A glutamate at the end of a helix stood out on this target, an ANTAR domain-containing protein from an Actinomycetota bacterium. It sat beside an arginine, and the starting nanobody's CDR2 loop hydrogen-bonded to both. All structures and binding effects described here were computed, and none was tested experimentally.

Target sequence: MKSTHDDPTLPEDHDEIKREELEALEREVDGLKTALGTRTLIGKAIGLIIEREGVNETEAFEMLKTMSQHTNVRLRDVAARLAQEAQPAGKQEPEAPPP

Starting nanobody: QVQLQESGGGLVQAGDSLRLSCAASGRIFDYAPMGWFRQAPGKEREFVAGIYYTGRNTHYADFVKGRFTISRDNVKNTVYLQMNSLKPEDTAVYYCAAILLHLGLGREENYDYWGQGTQVTVSS

Numbering is sequential along each chain, with no antibody scheme. The glutamate and arginine were target E53 and R52. Nearby, the binder's CDR1 rested on target M63 and T66, while CDR3 reached across T71, R81, L82 and E85.

## Step 1: Y53L

Binder Y53, in CDR2, made a backbone hydrogen bond to target E53. The predicted binding verdict on leucine was unfavorable. It kept that bond and touched target M63, but binder Y31 lost its hold on the same methionine, possibly a poor exchange.

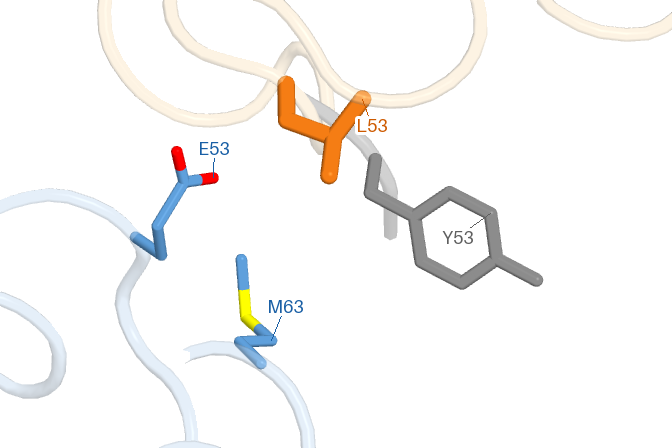
Y53L beside target E53 and M63, with the old side chain gray, the new one orange and target residues blue. In every panel, a dashed line is a polar contact in that particular model; the text follows the consensus of the predictions, so the two can differ.

## Step 2: Y53E

The same tyrosine, bonded to target E53, became glutamate. With Y53E in place, the model underperformed the working design. The backbone bond survived, but the pose shifted and M63 again passed from binder Y31 to the new residue. Placing a negative charge near target E53 probably added repulsion.

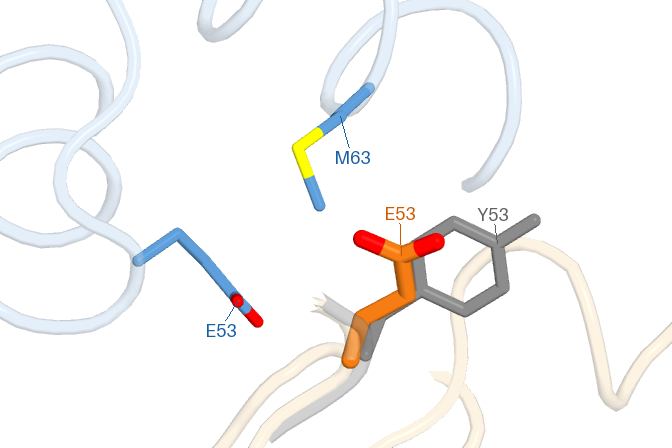
Y53E with target E53 and M63.

## Step 3: L100I

Binder L100, in CDR3, lay against target T71. Versus the working design, L100I was predicted to bind about equally well, and leucine stayed. Isoleucine only grazed target M67 and T71, suggesting that a close fit here mattered little.

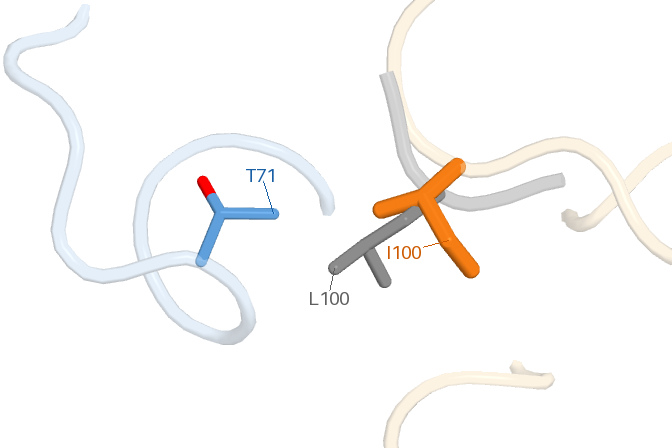
L100I next to target T71.

## Step 4: D30E, I99Q and G104P

Binder D30 brushed target T66 and H70, I99 had no stable contact, and G104 hydrogen-bonded through its backbone to target E85. Binding was computed to be tighter for the trio, which became the working design.

Binder E30 and Q99 still made little or no contact. Proline, which has no backbone NH to donate, packed against E85 instead. The pose shifted, and binder H102 left target R81 to bond with R52 and E53. Proline may have stiffened CDR3 helpfully, but no single replacement could take the credit.

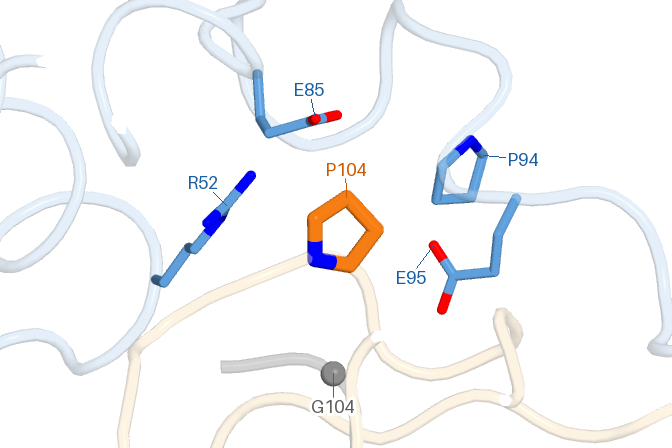
G104P with target R52, E85, P94 and E95.

## Step 5: P104N, G106A and R107E

In CDR3, P104 rested on target E85, G106 had no steady partner, and R107 formed a salt bridge with E85. The predicted verdict was neutral, and the set was not kept. Asparagine restored the backbone bond to E85, while A106 and E107 made no lasting contact. Neither proline nor salt bridge seemed essential, though gains and losses could have canceled.

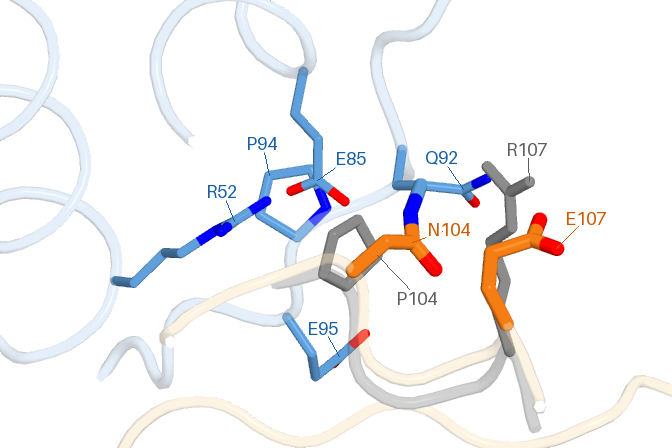
P104N and R107E near target R52 and E85.

## Step 6: L100Y, G106Q and R107Y

Binder L100 touched target T71, G106 had no regular contact, and R107 paired with target E85. With these replacements, the modeled binder fell behind the working design. Y100 still met T71, Q106 found no partner, and Y107 gave up the salt bridge to lean on target P88. The pose shifted and binder L103 lost target R81, perhaps to accommodate the bulky rings.

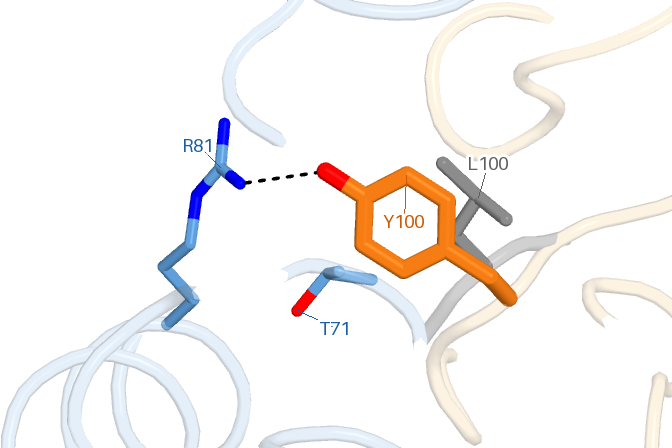
L100Y by target T71 and R81, with the old binder laid onto the new pose.

## Step 7: Y52K, Y53W and L100E

Binder Y52 lay on target R52, Y53 bonded to target E53, and L100 touched target T71. Versus the working design, this variant was predicted to bind far worse. It yielded no reliable pose, so contacts could not explain the result. Lysine near the target's arginine was one chemical suspect.

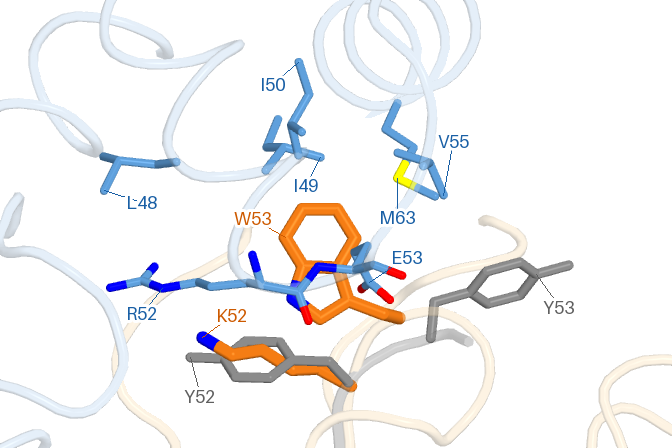
Y53W and Y52K laid onto the earlier design's pose, near target I49, R52, E53 and M63.

## Step 8: L100P

Binder L100, still against target T71, became proline. Computed binding was about unchanged, so leucine remained. Proline kept the contact despite a shift in pose. As with isoleucine, a modest nonpolar side chain seemed sufficient.

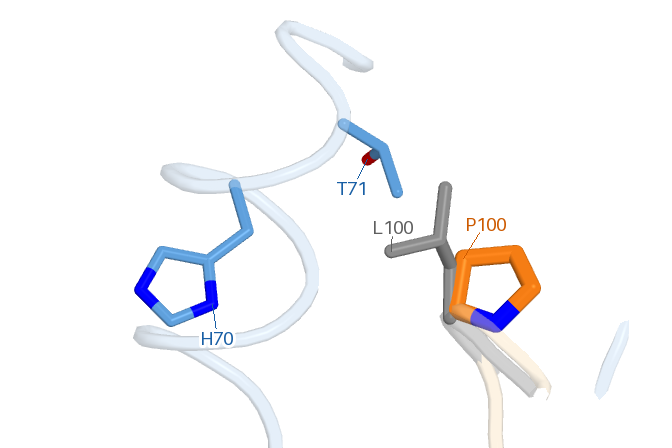
L100P beside target H70 and T71.

## Step 9: R56F

Binder R56, in CDR2, rested on target G54, a loop residue just past the helix. The predicted verdict on phenylalanine was favorable, and it joined the working design.

The ring covered both E53 and G54 of the target. Binder Y52 regained packing on E53, and binder N57 added a hydrogen bond to the backbone of target E51. Glycine leaves its backbone exposed, and a flat ring probably suited that surface better than a flexible, charged chain.

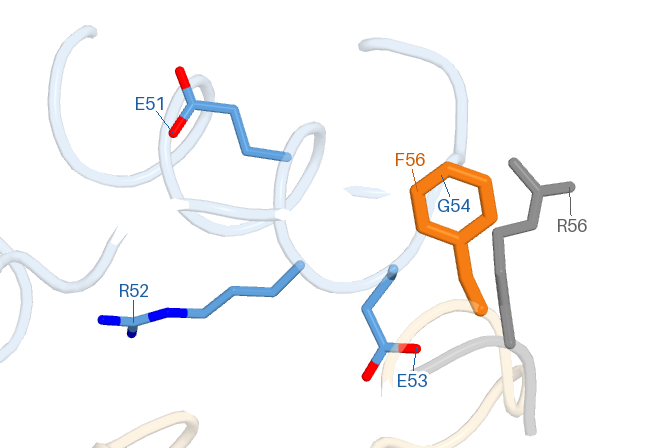
R56F with target E51, R52, E53 and G54.

## Step 10: H102N

Binder H102, in CDR3, hydrogen-bonded to target R52 and E53 and packed on E53 and M67. With asparagine in place, the model outbound the working design, and the replacement was carried forward.

N102 kept both bonds and nestled against target I49 and M67. Binder L101 gained target L82, and binder R107 recovered its salt bridge with E85. The smaller amide may have let the loop settle while preserving its polar contacts.

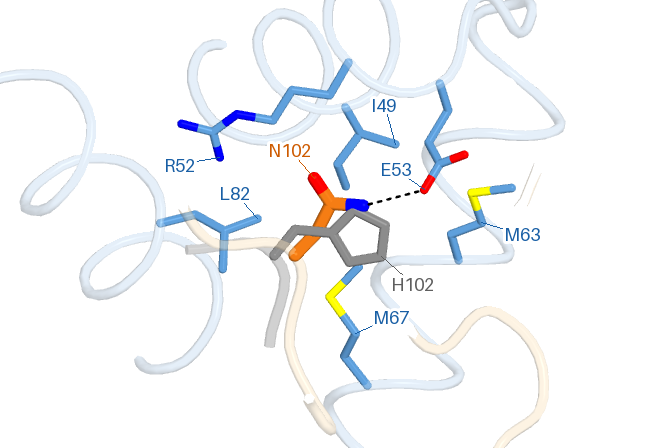
H102N among target I49, R52, E53, M67 and L82.

## Step 11: N57S

Binder N57 hydrogen-bonded to the backbone of target E51 and R52. Versus the working design, serine was expected to bind about as well, and was not adopted. It lost the E51 bond but kept the other and packed on R52, which may have compensated.

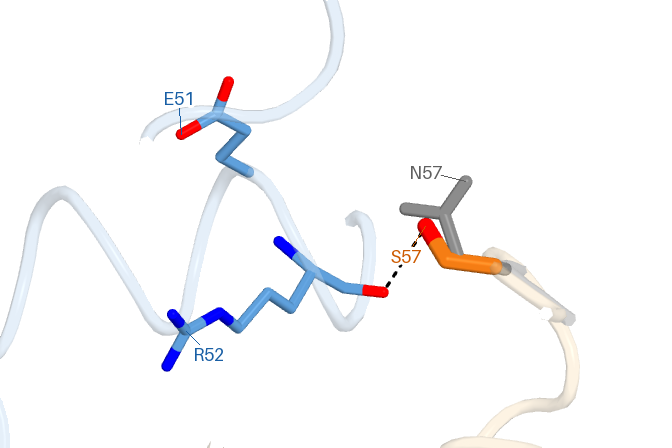
N57S beside target E51 and R52.

## Step 12: F56R, N102H and P104G

These replacements restored starting residues. Binder F56 had covered target E53 and G54, N102 had bonded to R52 and E53 while touching I49 and M67, and P104 had rested on E85. Computed binding was weaker, and the working design stood.

Binder R56 touched only G54, H102 kept the hydrogen bonds, and G104 bonded to E85 again. Binder N57 lost target E51, and L101 lost M67 and L82. This largely mirrored steps 9 and 10, supporting those readings without isolating proline's role.

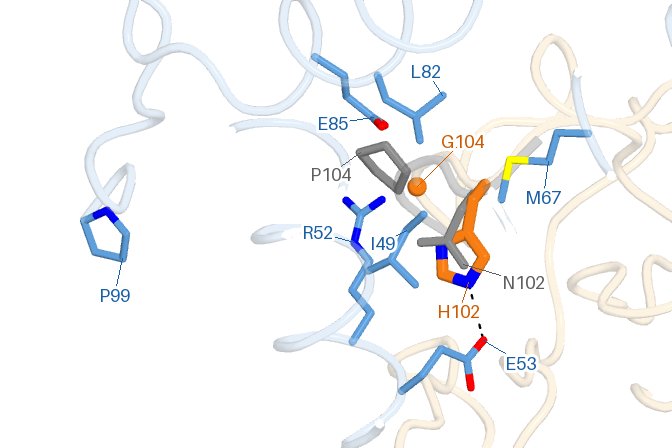
N102H and P104G with target I49, R52, E53, M67 and E85.

## Step 13: R27L, Y53K and T54F

Binder R27, in CDR1, made a backbone bond to target H70. Binder Y53 and T54 both bonded to target E53, the threonine through side chain as well as backbone. The predicted verdict was strongly unfavorable.

L27 barely reached H70, and K53 kept its backbone bond. F54 spread onto target V55 and M63 but retained only backbone bonding to E53. The pose shifted, pulling binder F56 off E53. Losing threonine's hydroxyl was a plausible cause, though it was never tested alone.

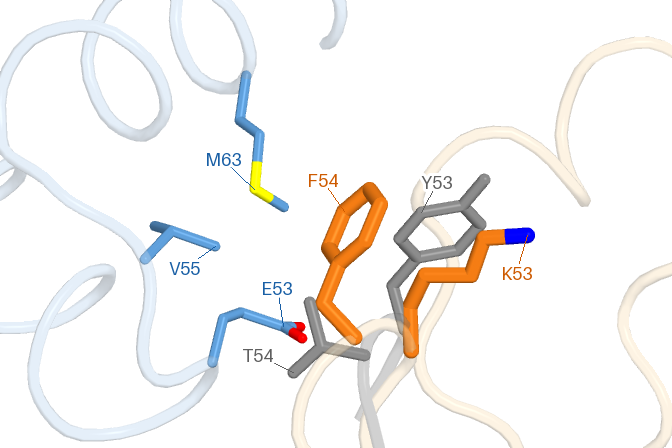
T54F and Y53K near target E53, V55 and M63.

## Step 14: I28L

Binder I28 lay against target H70 and bonded to it through the backbone. With leucine in place, the model roughly matched the working design, which kept isoleucine. Both contacts survived, so the side chain's branching apparently mattered little.

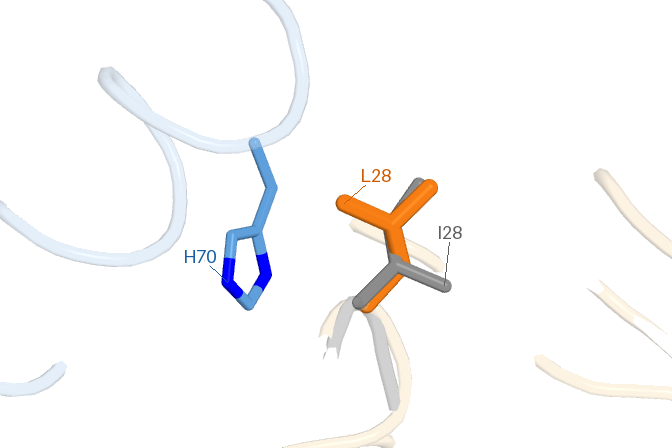
I28L against target H70.

## Step 15: Y52W

Binder Y52 packed on target R52 and E53. Versus the working design, tryptophan was predicted to bind about equally well, and tyrosine stayed. The pose shifted, but the larger ring covered the same pair, suggesting that either aromatic face would serve.

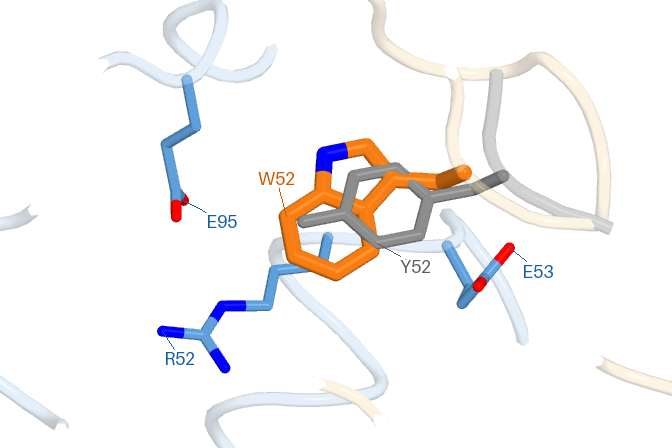
Y52W with target R52, E53 and E95.

## Step 16: R27N, Y52R and R107L

Binder R27 bonded to target H70, Y52 covered target R52 and E53, and R107 paired with target E85. Computed binding was far weaker for this set.

N27 kept its backbone bond, but L107 lost the salt bridge, and CDR3 lost packing on target I49 and L82. The new binder R52 put a positive charge beside the target's own R52. Since step 5 had tolerated losing the salt bridge, repulsion was the likelier culprit, though unproven.

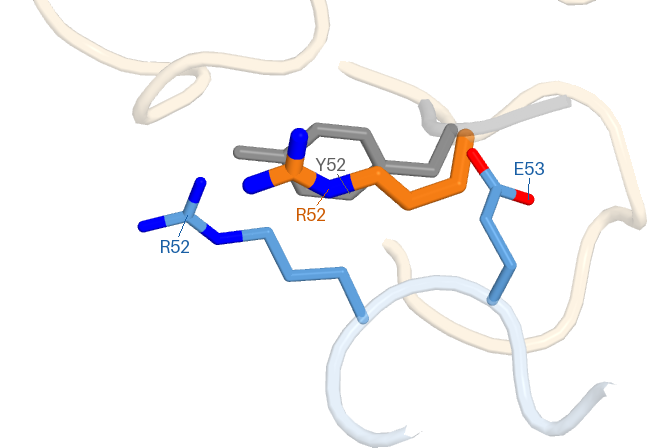
Y52R beside target R52 and E53.

## What this target wants

The best design emerged from step 10, carrying D30E, R56F, I99Q, H102N and G104P. It had a confidently modeled interface and was predicted to bind far better than the starting nanobody.

Final nanobody: QVQLQESGGGLVQAGDSLRLSCAASGRIFEYAPMGWFRQAPGKEREFVAGIYYTGFNTHYADFVKGRFTISRDNVKNTVYLQMNSLKPEDTAVYYCAAQLLNLPLGREENYDYWGQGTQVTVSS

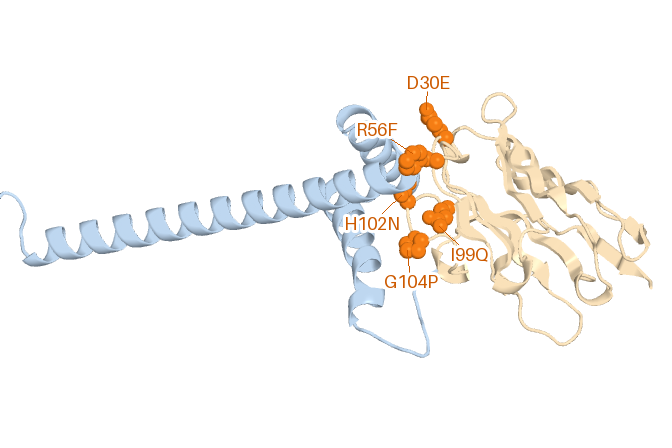
The whole final complex, with the target pale blue, the binder pale orange and side chains that differ from the start as orange spheres.

The predictions favored building around target R52, E53 and G54. On the binder, that meant aromatic rings at 52 and 56, tyrosine at 53 and a small polar residue at 57. Threonine at 54 supplied hydrogen bonds to E53, and asparagine at 102 bonded to R52 and E53 while fitting against I49 and M67.

Around that center, binder L101 and L103 covered target R81 and L82, and Y31 covered M63 and T66. Modest nonpolar side chains sufficed at binder 28 and 100, against target H70 and T71. Binder P104 and R107 met target E85, though neither appeared indispensable.

The models argued against leucine or glutamate at binder 53. More tentatively, since these came only in combinations, they disfavored a positive charge at binder 52, a bulky ring in place of T54, and tyrosine or glutamate at 100.